# Antibody substitutions against an ArsR family regulator

Target, an ArsR family transcriptional regulator from Halobacteriales: MNTATDPVLEFLEDHDIAVPIGVLDNELGPGYRTIKRALEDLENYGLVKRDENYSTHFRITEQGREYLAGDLDASELEDSEK

Starting antibody Fv, numbered sequentially along each chain: VH: QVQLQQSGPGLVKPSGTLSLTCAVSGASLLSFDHLSWVRQSPGRGLEWIGGILVGAPPNYSPSLKSRVTMSVDQPKNQFSLHLTSVTAADTAVYYCAREYRYFEYWGQGTLVTVSS VL: DIQLTQSPSSLSVSVGDRVTITCRASQAIGTALAWYQQKPGKAPKLLLYAASSLESGVPSRFSGSGSGTDFTLTISSLQPEDFATYYCQHDSLISFFGGGTKVEIK

Predicted structure:
Amino acid sequence: MNTATDPVLEFLEDHDIAVPIGVLDNELGPGYRTIKRALEDLENYGLVKRDENYSTHFRITEQGREYLAGDLDASELEDSEK
Amino acid sequence: QVQLQQSGPGLVKPSGTLSLTCAVSGASLLSFDHLSWVRQSPGRGLEWIGGILVGAPPNYSPSLKSRVTMSVDQPKNQFSLHLTSVTAADTAVYYCAREYRYFEYWGQGTLVTVSS
Amino acid sequence: DIQLTQSPSSLSVSVGDRVTITCRASQAIGTALAWYQQKPGKAPKLLLYAASSLESGVPSRFSGSGSGTDFTLTISSLQPEDFATYYCQHDSLISFFGGGTKVEIK
């Protein structure tokens, strides 16, 4: 997880829609590839998912909301990429 | 182990088309993988040519946009670069790259010379 | 288009020296700046991202600072393996690299 993972997840929670990666890059400061890595980490942990119709659009999951609320710690997550 | 193997001609005539292919092994090209071409010449250093996220339109360097096309062949696990109307200024070592969060993988490099 | 200007273009330094390299963007880019190391005959290696975040496996003697237009890469005590060329990059959908800074033995 990098410095953008929490800001990205918070943005997706606030907007509660499938958000294009280009919008995340435009609204957040750390850079396109930094945001891309954050999305990959969040997706691997099940905290975000891709839109069914647009693979470059991302939405928060219920598990992602639980993580932000403090009901799920990062150490309790499983990395599906393993 | 993820490996990127480049192929394509190292000599291209002026006004011709430079065509390179990068084959990926050890991992599948997934819709989230970011695939790039970068070139490096003695007088210019590193120059990003373009990038493509599988499943999305490519993005190209503004200076090369009118002459460059990138594509992905998912069944073959390959991606390609085409640069048209080449001149001597396009002589460079061309690298393909896969940008992924664990570490960045680069192809071996292909010296492409534009000469009669 | 965003232009990145690195300075100096080259440095002659000794092992143990503190090395400082700067990168200036032609317009504000927040913290969207990465630093790469490249050794002869090898592909570039990512050192830092988001201006100051250290990539996994990179020694802690490397650090970065800055936001907006002015950015700095620092090597606190140069090691023999740190002789290389260093590039800054604007981390956006359309990428630009700085011109590079060659760090060589004095």
């Amino acid at each position: 997880m990098n410095t953008a993972t929490d800001p990205v997840l918070e943005f997706l929670e606030d907007h509660d829609i499938a958000v294009p990666i280009g919008v995340l890059d435009n609204e957040l400061g750390p850079g396109y590839r930094t945001i891309k890595r954050a999305l990959e980490d969040l997706e691997n942990y099940g905290l975000v998912k891709r839109d069914e119709n647009y693979s470059t659009h991302f939405r928060i999951t219920e598990q992602g909301r639980e993580y932000l609320a403090g009901d799920l710690d990062a150490s309790e997550l499983e990395d599906s990429e393993k | 182990q993820v490996q990127l193997q480049q192929s394509g001609p190292g000599l291209v005539k002026p006004s011709g088309t430079l065509s390179l292919t990068c084959a990926v092994s050890g991992a599948s090209l997934l819709s989230f993988d970011h695939l790039s071409w970068v070139r490096q010449s003695p007088g210019r250093g590193l120059e990003w040519i373009g990038g493509i996220l599988v499943g999305a339109p490519p993005n190209y360097s503004p200076s090369l946009k009118s002459r460059v096309t990138m594509s992905v062949d998912q069944p073959k696990n390959q991606f390609s670069l085409h640069l048209t109307s080449v001149t001597a200024a396009d002589t460079a070592v061309y690298y393909c790259a896969r940008e992924y969060r664990y570490f960045e993988y680069w192809g071996q490099g292909t010296l492409v010379t534009v000469s009669s | 288009d965003i232009q990145l200007t690195q300075s100096p273009s080259s440095l002659s330094v000794s092992v143990g020296d503190r090395v400082t390299i700067t990168c200036r963007a032609s317009q504000a880019i927040g913290t969207a700046l990465a630093w790469y190391q490249q050794k002869p005959g090898k592909a570039p290696k990512l050192l830092l991202y988001a201006a100051s975040s250290l990539e996994s496996g990179v020694p802690s003697r490397f650090s970065g600072s800055g936001s907006g237009t002015d950015f700095t890469l620092t090597i606190s005590s140069l090691q023999p393996e740190d002789f290389a060329t260093y590039y800054c990059q604007h981390d956006s959908l359309i990428s630009f690299f700085g011109g590079g800074t060659k760090v060589e033995i004095k």

All structures and binding outcomes here are computed predictions, not measurements.

## Step 1: heavy-chain Y100D, light-chain D91S and L93K

Problem: Do these substitutions strengthen predicted binding?

Solution: No, predicted binding gets much weaker, so the start remains the working design. Originally, light-chain D91 salt-bridges target R33 and hydrogen-bonds the surrounding backbone, light-chain L93 rests against target Y32, and heavy-chain Y100 hydrogen-bonds target E81. The variant cannot be placed reliably, perhaps partly because serine lacks aspartate's charge.

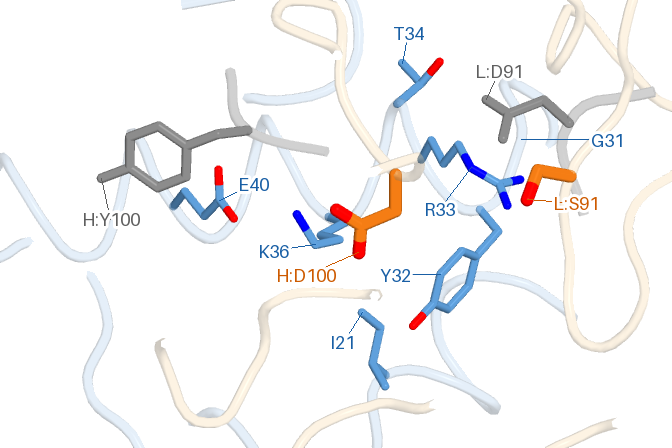
Light-chain D91S and heavy-chain Y100D overlaid on the earlier pose near target R33 and E40, with old side chains gray, new ones orange and target residues blue. Only one of the repeated predictions is pictured each time, with dashes for its possible hydrogen bonds; a bond that most other predictions lack is treated as absent in the text.

## Step 2: heavy-chain F32R and E104Y, light-chain D91V

Problem: Is this variant a predicted improvement or regression?

Solution: A large predicted regression, with no dependable pose. Heavy-chain F32 had nestled among target K36, L39, E40, R50 and F58, while both replaced acids paired with target arginines. Lost packing or lost charge pairing could be responsible.

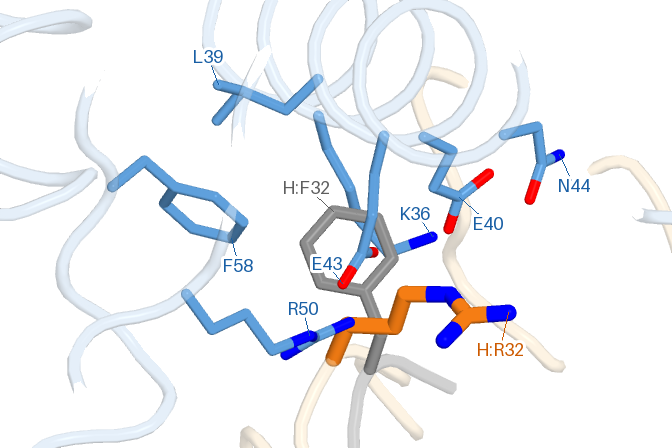
Heavy-chain F32R overlaid near target L39 and F58.

## Step 3: light-chain S92W

Problem: Say whether S92W hurts or helps modelled binding.

Solution: It hurts modelled binding badly. This CDR-L3 serine made a backbone hydrogen bond with target R33. Tryptophan may be too bulky here, though its placement is uncertain.

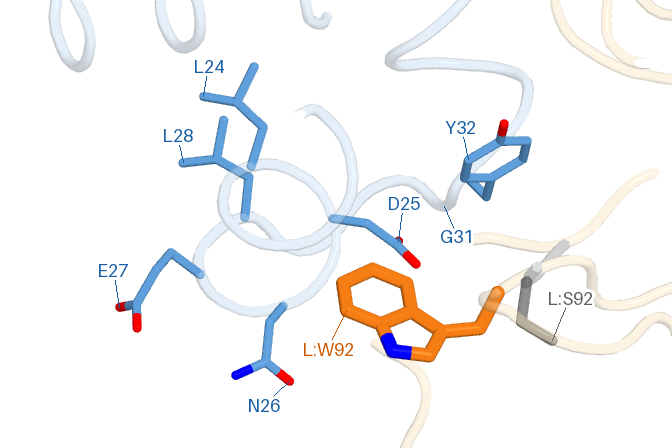
Light-chain S92W overlaid near target D25 and Y32.

## Step 4: heavy-chain F32I

Problem: Does F32I strengthen expected binding?

Solution: No, expected binding weakens, and no clear pose emerges. Isoleucine is still hydrophobic, but its shorter, branched shape may reach target L39 and F58 less well.

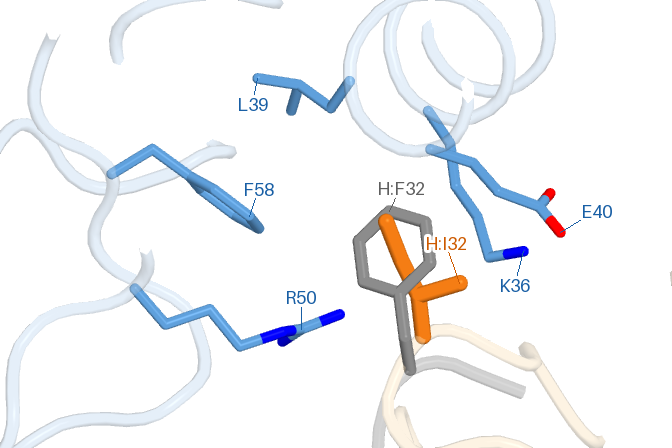
Heavy-chain F32I beside target L39 and F58.

## Step 5: heavy-chain L53F and Y102P, light-chain G30L

Problem: Does computed binding improve or regress?

Solution: Computed binding regresses sharply. The original residues at most grazed the target, so lost contacts explain little. Proline might distort CDR-H3, but the variant's structure is unresolved.

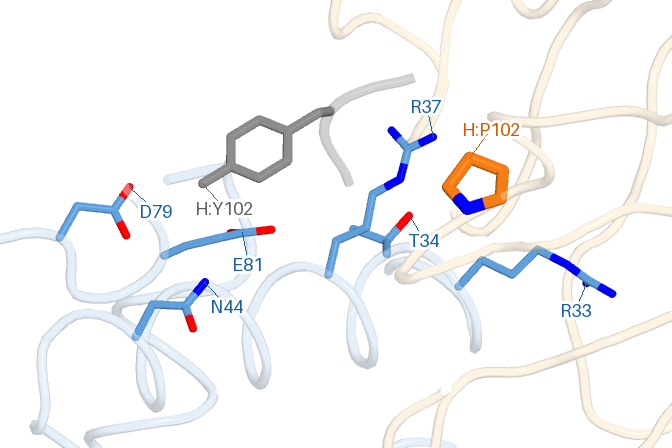
Heavy-chain Y102P overlaid near target R33 and R37.

## Step 6: heavy-chain E99D, light-chain S53T and E55Q

Problem: Say whether this combination hurts or helps predicted binding.

Solution: It greatly hurts predicted binding and leaves the pose uncertain. Heavy-chain E99 paired with target R33 and light-chain E55 with target R37; light-chain S53 only brushed the target. Neutral glutamine cannot keep a salt bridge, which is one possible cause.

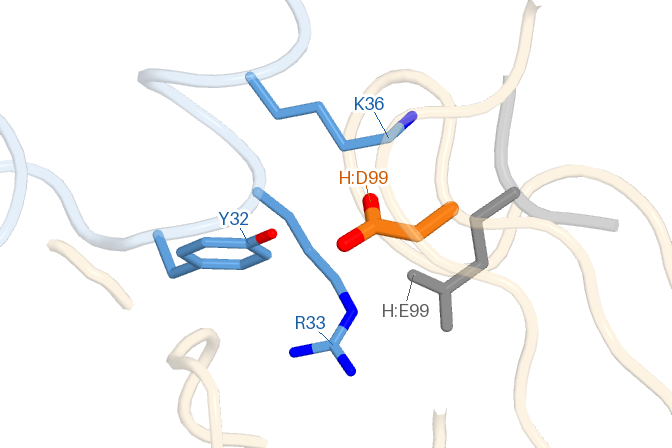
Heavy-chain E99D overlaid near target R33 and K36.

## Step 7: light-chain A50L

Problem: Does A50L strengthen modelled binding?

Solution: No, modelled binding gets far weaker, without a trustworthy pose. The CDR-L2 alanine sat against target P30, where leucine probably lacks room.

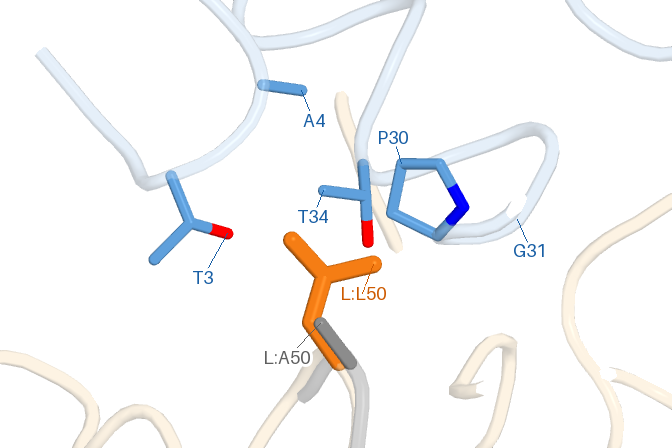
Light-chain A50L overlaid near target P30 and T34.

## Step 8: heavy-chain F32R, light-chain A32W and Q89A

Problem: Is this variant an expected improvement or regression?

Solution: An expected regression, with uncertain geometry. Arginine brings charge to phenylalanine's partly hydrophobic site. Light-chain A32 skimmed target G29 to G31, where tryptophan could crowd, and light-chain Q89 hardly reached target R33. Their effects cannot be separated.

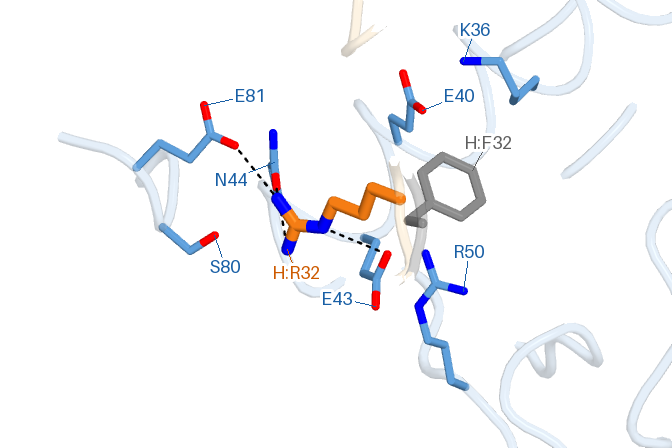
Heavy-chain F32R beside target E40 and R50.

## Step 9: heavy-chain E99D

Problem: Say whether E99D alone hurts or helps predicted binding.

Solution: It helps predicted binding greatly and enters the working design. Glutamate salt-bridged only target R33; aspartate bridges target R33, K36 and R37. Being one methylene shorter apparently centres the charge within this basic helical patch. Elsewhere, light-chain A50 gains packing with target T34, while light-chain Y49 leaves target N2. Step 6's loss therefore probably involved its light-chain substitutions.

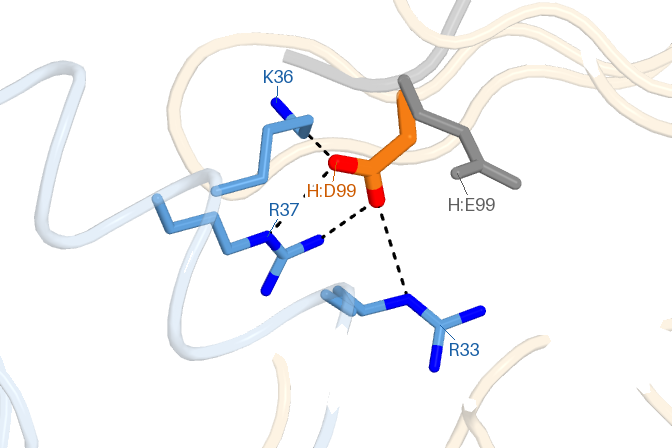
Heavy-chain E99D beside target R33, K36 and R37.

## Step 10: heavy-chain R101G

Problem: Does R101G strengthen computed binding?

Solution: No, computed binding falls steeply, and the pose becomes doubtful. Arginine lay against target E40 and salt-bridged target D79 and E81. Glycine removes that side chain and may also loosen CDR-H3.

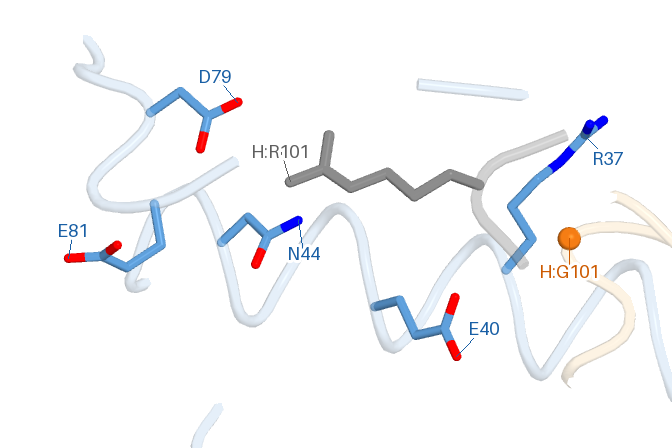
Heavy-chain R101G with target E40, D79 and E81.

## Step 11: heavy-chain F32M, light-chain E55Q and S92G

Problem: Does modelled binding improve or regress?

Solution: Modelled binding regresses severely, with no settled pose. The variant gives up the ring against target F58, the acid paired with target R37 and the serine now hydrogen-bonded to target D25. Any could contribute.

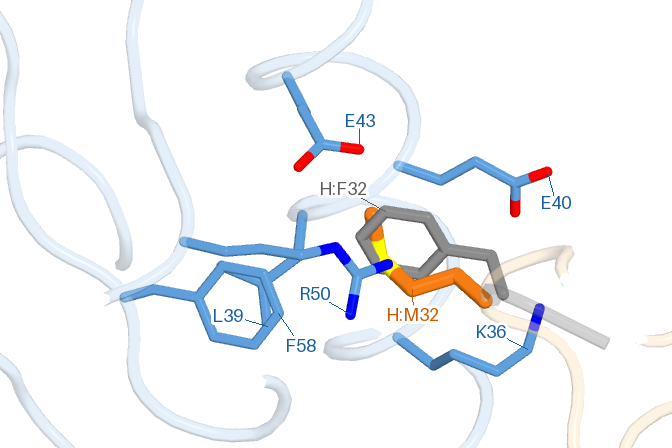
Heavy-chain F32M overlaid near target L39 and F58.

## Step 12: heavy-chain S31D and F32L, light-chain E55Q

Problem: Say whether these substitutions hurt or help expected binding.

Solution: They hurt expected binding badly, leaving new contacts unknown. Heavy-chain S31 had hydrogen-bonded target R50, beside the phenylalanine's site. Every variant containing light-chain E55Q has fared poorly, suggesting that the bridge to target R37 matters, although none isolates it.

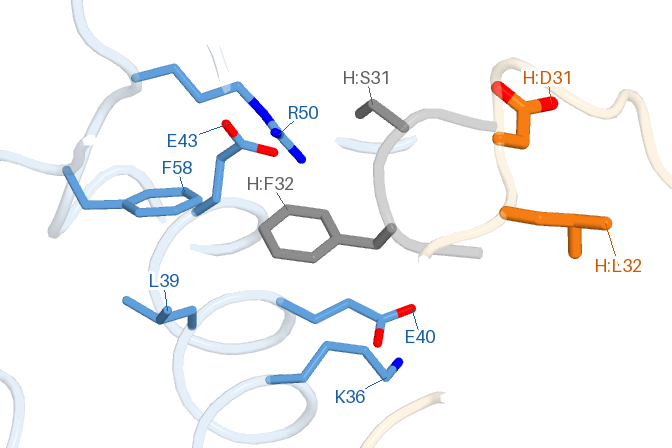
Heavy-chain F32L and S31D overlaid near target R50 and F58.

## Step 13: heavy-chain F32M and F103Y, light-chain G30R

Problem: Does this combination strengthen predicted binding?

Solution: Yes, predicted binding strengthens, and all three join the working design. Where glycine made little contact, light-chain R30 hydrogen-bonds the backbone of target N26 and E27 and leans on target G29. Flexible methionine keeps packing against target K36, L39, E40 and F58, but loses E43 and R50. Heavy-chain Y103, like phenylalanine, only grazes target R37. The arginine is a plausible contributor, but is untested alone.

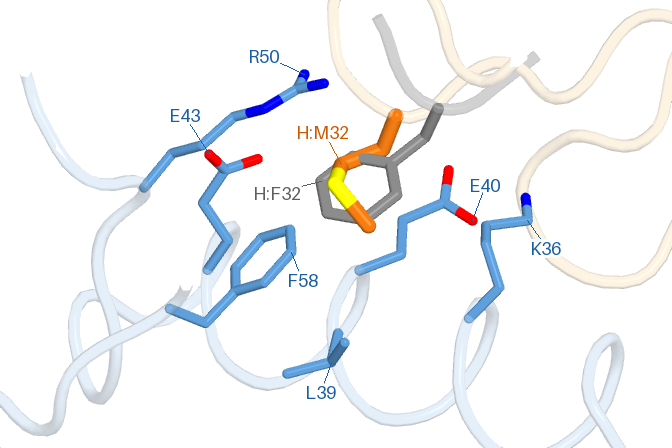
Heavy-chain F32M beside target K36, L39, E40 and F58.

## Step 14: light-chain T31I

Problem: Is T31I a predicted improvement or regression?

Solution: Neither; predicted binding is on par, and threonine stays. Isoleucine preserves the backbone pairing with target G29 but trades a side-chain hydrogen bond for packing against target P30. Light-chain A50 loses its own P30 contact, so gains and losses may cancel.

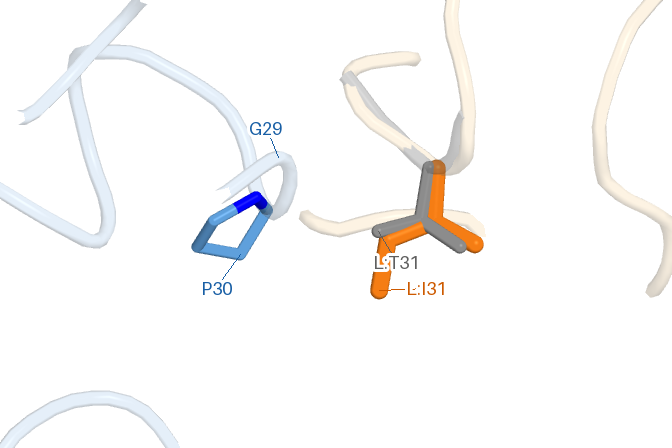
Light-chain T31I beside target G29 and P30.

## Step 15: heavy-chain A56T, Y100V and Y103D

Problem: Say whether these substitutions hurt or help computed binding.

Solution: Neither; computed binding is about the same, and none is kept. Heavy-chain T56 gains packing with target S55 and T56. Heavy-chain V100 exchanges packing against target E40 for a backbone hydrogen bond with target R37, and heavy-chain D103 remains peripheral. These positions may be tolerant, or their effects may offset.

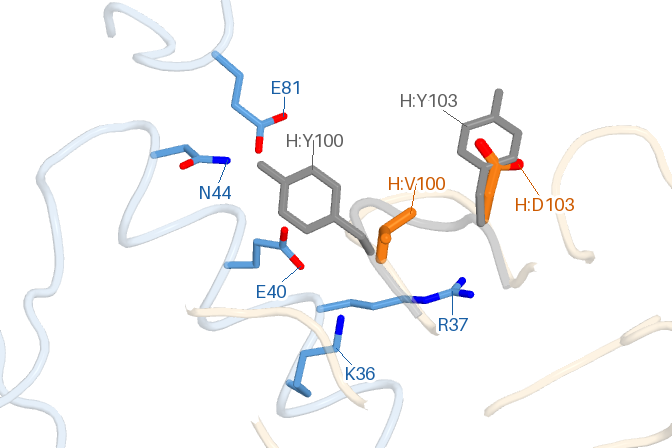
Heavy-chain Y100V and Y103D near target R37 and E40.

## What this target wants from a binder

The best design comes from step 13 and carries heavy-chain F32M, E99D and F103Y with light-chain G30R. Its predicted binding is far better than the start's, and its interface is confidently modelled.

Final sequence: VH: QVQLQQSGPGLVKPSGTLSLTCAVSGASLLSMDHLSWVRQSPGRGLEWIGGILVGAPPNYSPSLKSRVTMSVDQPKNQFSLHLTSVTAADTAVYYCARDYRYYEYWGQGTLVTVSS VL: DIQLTQSPSSLSVSVGDRVTITCRASQAIRTALAWYQQKPGKAPKLLLYAASSLESGVPSRFSGSGSGTDFTLTISSLQPEDFATYYCQHDSLISFFGGGTKVEIK

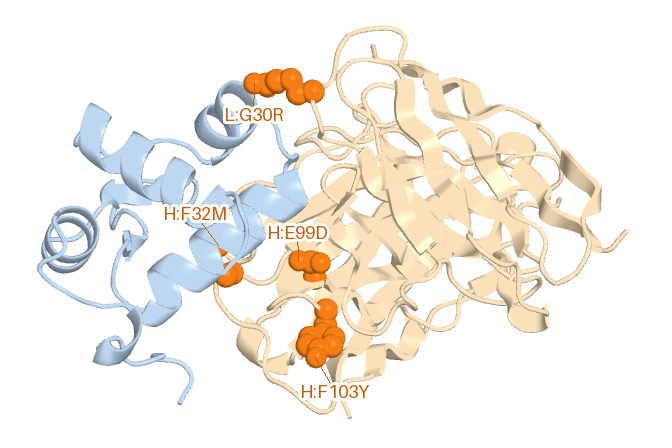
The final complex, with the target pale blue, the binder pale orange and substituted side chains as orange spheres.

The predictions favor acids facing target R33, K36 and R37. The clearest case is aspartate at heavy-chain 99, supported by heavy-chain E104 and light-chain E55 and D91. Arginine suits heavy-chain 101, near the target's acidic tail, and possibly light-chain 30, near its backbone. Against target L39 and F58, heavy-chain 32 accepts phenylalanine or, in the final combination, methionine.

The predictions argue against isoleucine at heavy-chain 32, bulky residues at light-chain 50 and 92, and glycine at heavy-chain 101. Neutralizing the interface acids also looks unfavorable, though that evidence comes only from combined substitutions.